The binder covered an alanine-rich helix near the C-terminus of a Streptomyces acyl carrier protein, along with the tail after that helix, a patch near the N-terminus and an acidic loop. It was a nanobody, numbered here sequentially along its chain rather than by an antibody scheme. All structures and effects on binding were computed predictions, not measurements.

Target sequence: MMHAFEERIAKVLSTDFEITPDAVDSDVTLALLKFDSLTLVELALVLEKEFGITVEEGELTDTMTIGDTAALVAAKGTAVR

Starting nanobody: QVQLVESGGGLVQAGGSLRLSCTASGRTSSIAAMAWFRQAPGKEREFLATVLYSSGSTYYMDSVKGRFTISRDKGKNTVYLQMDSLKPEDTAVYYCTAIDYDSEDFTYWGQGTQVTVSS

In the starting model, the binder's CDR2 lay against target Asp68, Ala71, Leu72 and Ala75, and CDR3 reached from target Ala74 across to His3 and Phe5. Framework aromatics covered the end of the helix and the tail. Each mutant was built on the best design so far, the incumbent, and compared with it.

The first mutant was Tyr59Phe, in CDR2, where the tyrosine had rested against target Glu59 and Leu72. With this replacement introduced, binding was predicted to improve greatly, and the mutant became the incumbent. The phenylalanine kept the same neighbours, and binder Asp62 gained a backbone hydrogen bond to target Glu56. The tyrosine hydroxyl had shown no hydrogen bond to the target, so removing it probably spared the cost of burying a polar group beside a leucine.

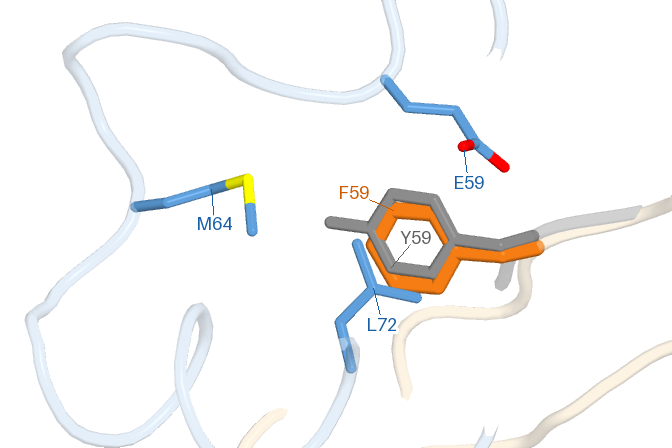
Tyr59Phe beside target Glu59, Met64 and Leu72, with the old side chain in gray, the new one in orange and target residues in blue. These views use one predicted model apiece and draw its polar contacts as dashes; only those that persist from model to model count as bonds in the text.

Tyr53Trp altered a CDR2 residue that had made no steady contact with the target. Predicted binding after the replacement was much reduced, and the incumbent stayed. The mutant could not be placed on the target with confidence, a result the tyrosine's contacts did not explain.

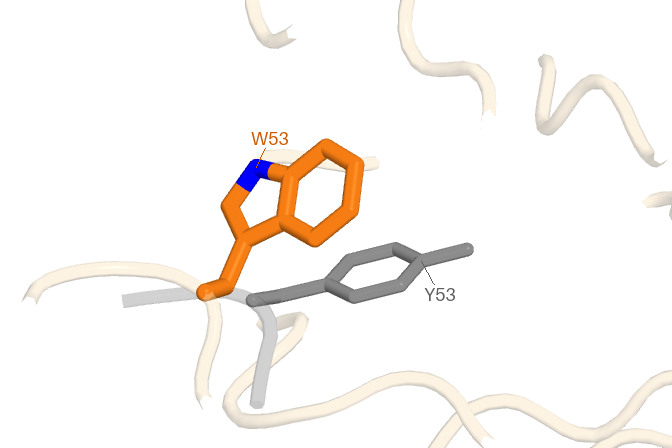
Tyr53Trp, with no target residue near enough to be drawn.

Tyr101Trp + Asp102Glu changed adjacent CDR3 positions. Tyr101 had touched target His3 and Phe5 and hydrogen-bonded to the backbone of Ala70 and Ala71, while Asp102 had only grazed His3. The variant was predicted to bind better, and both replacements were carried forward. Trp101 gave up the hydrogen bonding but lay against His3, Phe5, Ala70, Ala71 and Ala74, whereas Glu102 found no steady partner. A broad indole plausibly suited the shallow surface left by the alanines, although the two replacements were not tested apart.

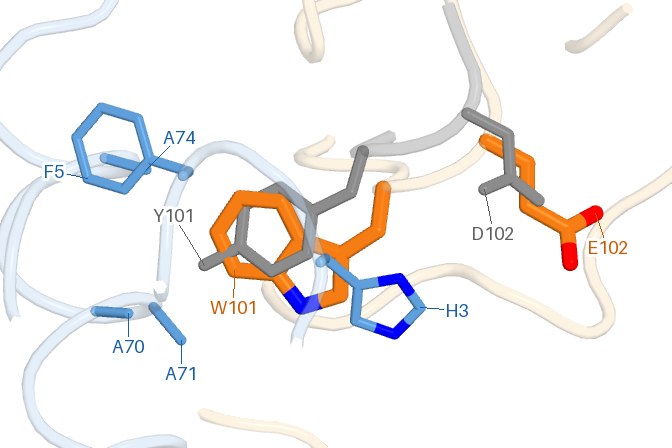
Tyr101Trp + Asp102Glu with target His3, Phe5, Ala70, Ala71 and Ala74.

Phe106Leu, also in CDR3, replaced a ring that had leaned on target Ala4 and Phe5. The model suggested that it enhanced recognition of the target, and it joined the incumbent. The leucine kept Phe5 and let go of Ala4. Since the gain came without a new contact, a smaller, more flexible hydrophobic group may simply have fitted better beside a target ring that Trp101 also touched.

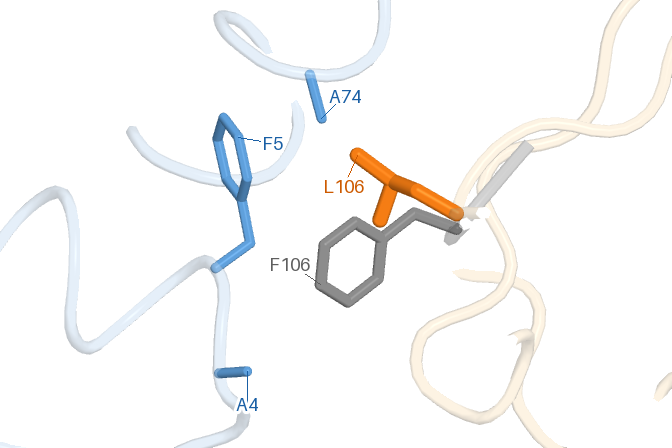
Phe106Leu with target Ala4, Phe5 and Ala74.

Tyr53Trp was then tried on this newer incumbent, in which Tyr53 still had no steady target contact. The predicted change in binding was negligible, and the replacement was not kept. The tryptophan did not engage the target either, and binder Ser54 lost its hydrogen bond to target Asp68. The revised CDR3 may have made the complex more tolerant, but on neither background did the larger ring offer an advantage.

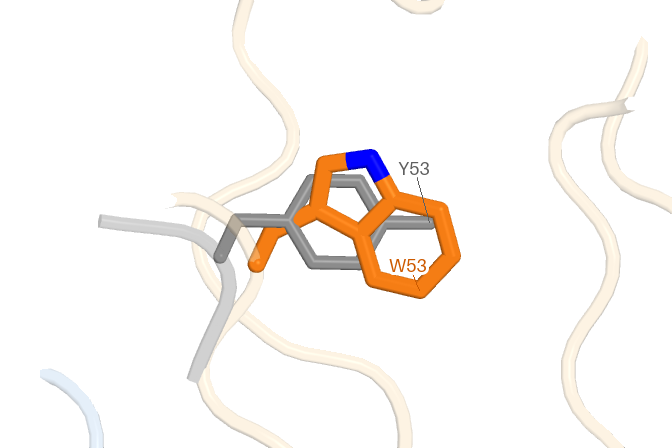
Tyr53Trp on the newer background, with no target residue within drawing range.

Ser54Trp replaced the CDR2 serine that hydrogen-bonded to target Asp68. With tryptophan there, binding was expected to weaken sharply, so the serine stayed. The new ring lay against target Asp27 instead. The preceding mutant had lost the same hydrogen bond at little cost, which suggested that the trouble lay more in bringing a bulky, largely nonpolar group into acidic surroundings.

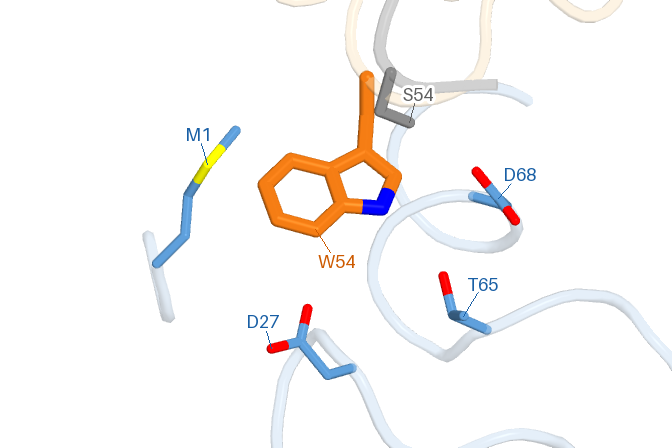
Ser54Trp with target Met1, Asp27, Thr65 and Asp68.

Ala33Pro + Ser54Arg combined a CDR1 alanine that had brushed target Ala71 and Ala75 with the serine bonded to Asp68. Computed binding after the pair was far weaker, and neither was retained. No reliable pose emerged. Arginine could in principle have paired with the aspartate, but it is much longer than serine, and proline could have distorted the CDR1 backbone. Either might have been responsible.

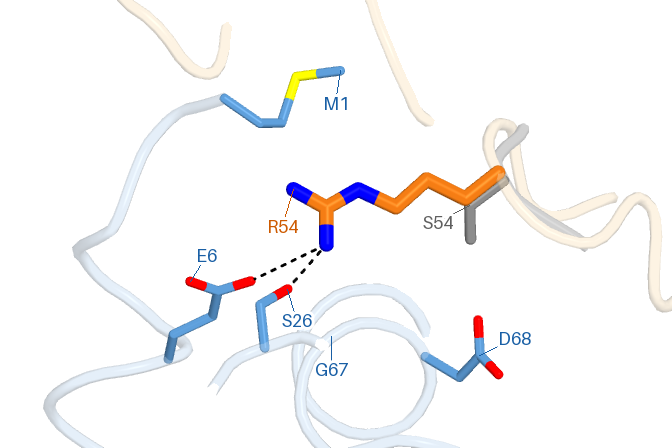
Ser54Arg with target Met1, Glu6, Ser26, Gly67 and Asp68.

In Ala35Val + Leu106Lys, the CDR1 alanine had been in marginal contact with target Ala75, and the CDR3 leucine had sat against target Phe5. The variant was predicted to bind much worse and was dropped. Its position on the target was uncertain. Lysine would have brought a charge to a hydrophobic contact, and the branched valine may have crowded the helix, but their effects could not be separated.

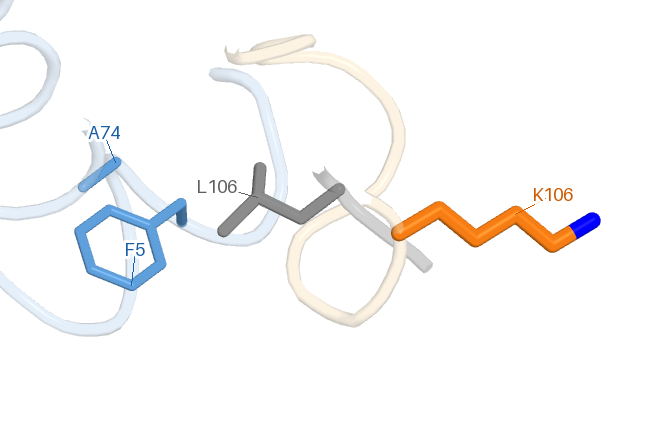
Leu106Lys, laid onto the incumbent's pose, with target Phe5 and Ala74.

Trp101Phe reduced the CDR3 ring that spanned target His3, Phe5, Ala70, Ala71 and Ala74. The model suggested that recognition was essentially unaffected, and the incumbent kept its tryptophan. The phenylalanine held the same contacts except Ala74 and added target Glu6. Meanwhile binder Leu106 picked up Ala74, and Glu102 settled against His3. The site therefore seemed content with either nonpolar ring, with neighbours covering what the smaller one left open.

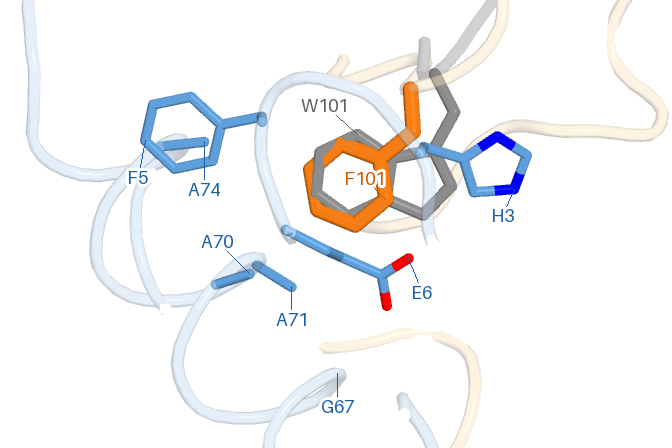
Trp101Phe with target His3, Phe5, Glu6, Gly67, Ala70, Ala71 and Ala74.

Ala32Tyr + Phe59Ile changed a CDR1 alanine that had grazed target Ala71 and the CDR2 ring that by now touched target Glu59, Met64 and Leu72. The predicted change in binding was a large decrease, and the incumbent stood. The model gave no trustworthy arrangement of the complex. Isoleucine may have lacked the reach and flat face of phenylalanine, or tyrosine may have been too large for position 32.

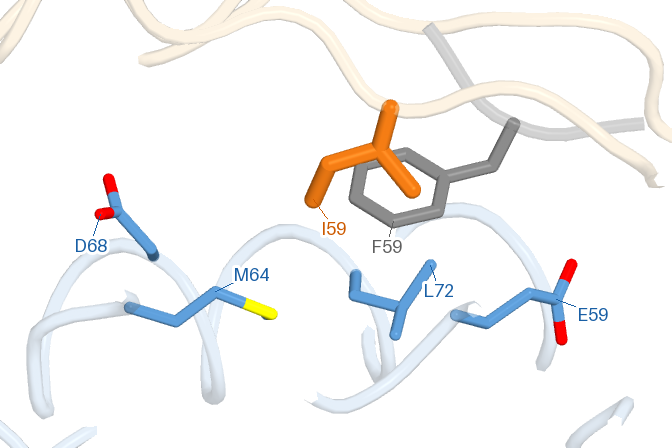
Phe59Ile with target Glu59, Met64, Asp68 and Leu72.

Phe59Tyr + Ile99Arg restored the hydroxyl beside target Glu59, Met64 and Leu72, and replaced a CDR3 isoleucine that had rested on target Ala74 and Ala75. With both introduced, binding was predicted to fall steeply, and neither was adopted. The mutant lacked a dependable pose. Tyrosine had already been the poorer choice at position 59, so the loss could not be assigned to arginine alone, though alanine methyl groups would offer its charge no partner.

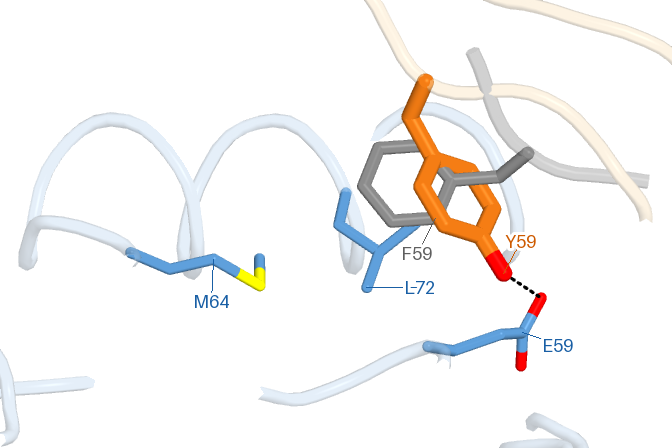
Phe59Tyr with target Glu59, Met64 and Leu72.

Ile99Trp changed only that isoleucine over target Ala74 and Ala75. Modelled binding after the replacement was greatly reduced, and Ile99 remained. The tryptophan touched target Phe5, Ala71 and Ala74 but not Ala75. Binder Trp101 and Leu106 both lost Phe5, with Trp101 now meeting target Glu6 and Gly67, and framework Phe47 lost Ala75. The large ring appeared to win its contacts by displacing side chains that had already fitted well.

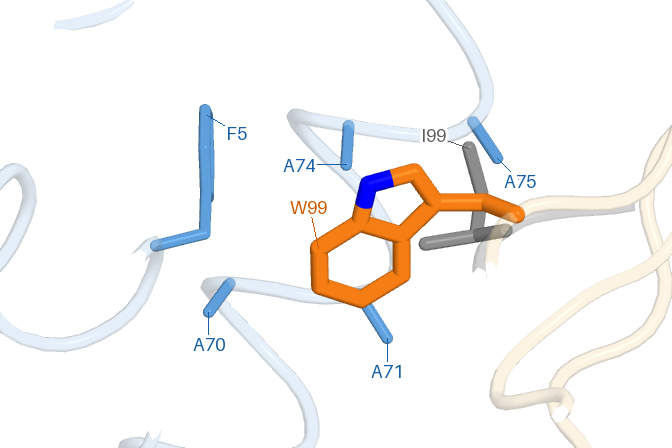
Ile99Trp with target Phe5, Ala70, Ala71, Ala74 and Ala75.

Ile99Phe put a benzene ring in place of the same isoleucine on target Ala74 and Ala75. This variant was also predicted to bind far worse and was set aside. Phe99 touched target Phe5 and Ala74, Trp101 gained Glu6, and again Trp101 and Leu106 lost Phe5 while Phe47 lost Ala75. The repeated pattern suggested that a compact aliphatic side chain held the helix at the spacing the surrounding residues needed.

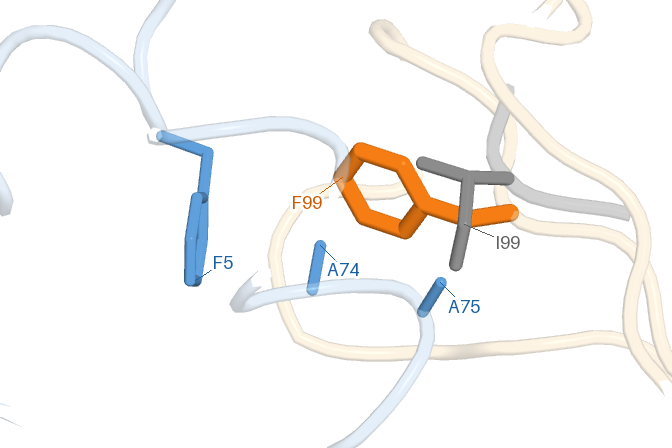
Ile99Phe with target Phe5, Ala74 and Ala75.

Ala33Ile + Leu52Trp enlarged the CDR1 alanine near target Ala71 and Ala75 and a CDR2 leucine that had lain against target Asp68 and Ala71. The model suggested that the pair severely hindered recognition, and it was not carried forward. No convincing complex was obtained. Both positions faced the same stretch of helix, so crowding by one or both was a reasonable guess.

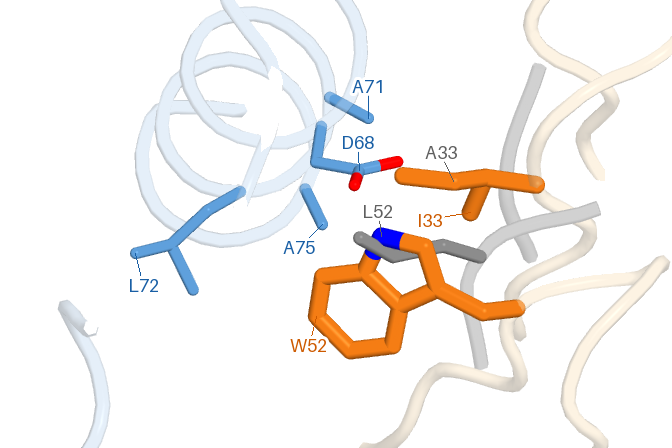
Ala33Ile + Leu52Trp with target Asp68, Ala71, Leu72 and Ala75.

Ala32Leu + Ala33Leu lengthened two CDR1 side chains, both of which had lightly touched target Ala71, with Ala33 also near Ala75. The computed change in binding was a large drop, leaving the incumbent in place. The mutant could not be positioned reliably. The faint alanine contacts may have reflected a close approach of the backbones rather than a cavity waiting to be filled.

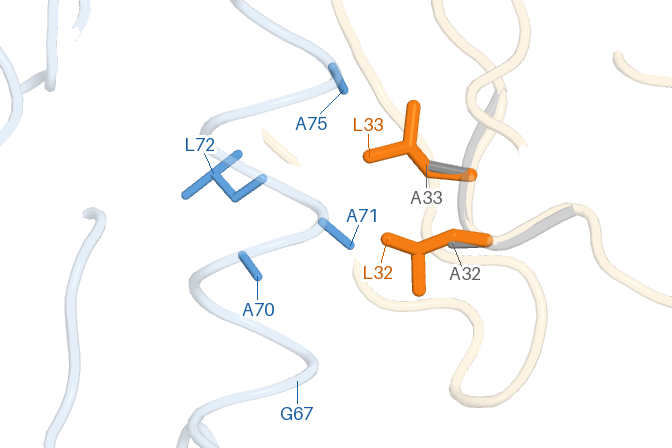
Ala32Leu + Ala33Leu, laid onto the incumbent's pose, with target Gly67, Ala70, Ala71, Leu72 and Ala75.

Ala35Phe replaced the CDR1 alanine that had just reached target Ala75. With phenylalanine introduced, binding was predicted to weaken greatly, and the alanine was kept. Again the pose was uncertain. Here a single replacement was responsible, and the likely reason was a lack of room between the nanobody and the helix, consistent with the earlier mutant containing Ala35Val.

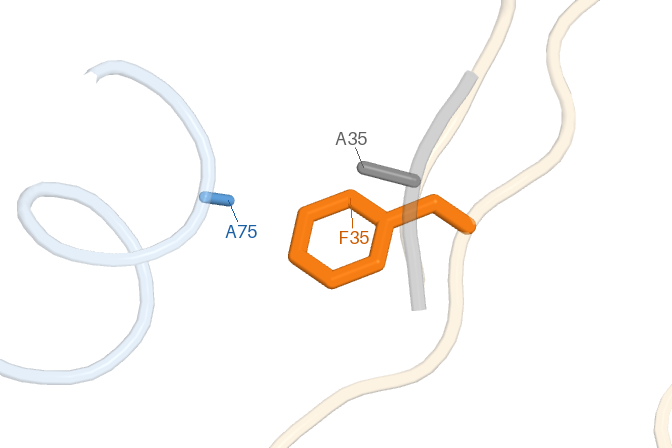
Ala35Phe with target Ala75.

The best design overall was Tyr59Phe + Tyr101Trp + Asp102Glu + Phe106Leu. It was predicted to bind far better than the starting nanobody, and its interface was modelled with confidence.

Final nanobody: QVQLVESGGGLVQAGGSLRLSCTASGRTSSIAAMAWFRQAPGKEREFLATVLYSSGSTFYMDSVKGRFTISRDKGKNTVYLQMDSLKPEDTAVYYCTAIDWESEDLTYWGQGTQVTVSS

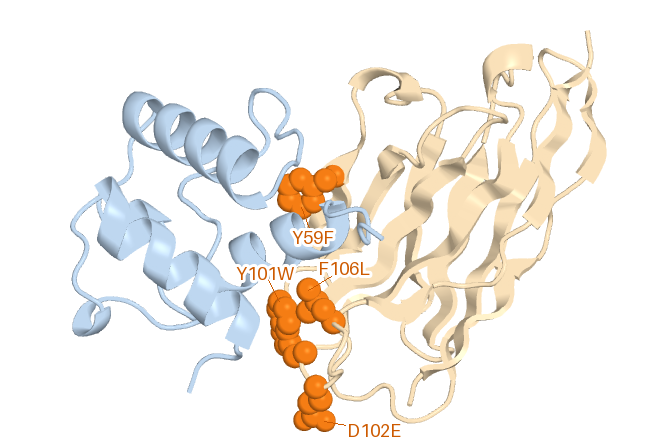
The whole final complex, with the target in pale blue, the binder in pale orange and the side chains that differ from the start as orange spheres.

For this target, the predictions favored a close, mostly nonpolar fit around the alanine-rich helix. The clearest preference was for phenylalanine over tyrosine at binder position 59, against target Glu59, Met64 and Leu72. In CDR3 they favored isoleucine at 99 over target Ala74 and Ala75, tryptophan or phenylalanine at 101 across His3, Phe5, Ala70 and Ala71, and leucine at 106 against Phe5. Glu102 was carried along without evidence of a benefit of its own. In CDR2, Leu52 and the small, polar Ser54 met target Asp68. Binder Phe37, Phe47, Thr50 and Trp109 covered the target from Ala75 to Thr78, and Asp62 contacted Glu56 despite their like charges, but none of these was varied.

The predictions argued against aromatic rings at binder position 99, tryptophan at 54 and phenylalanine at 35, and found no benefit in tryptophan at 53. Replacing Ala32 or Ala33, enlarging Leu52, or placing a positive charge at 54, 99 or 106 also fared badly, though only in paired mutants. On the whole, they favored refining the side chains that already touched the target and leaving the CDR1 alanines small.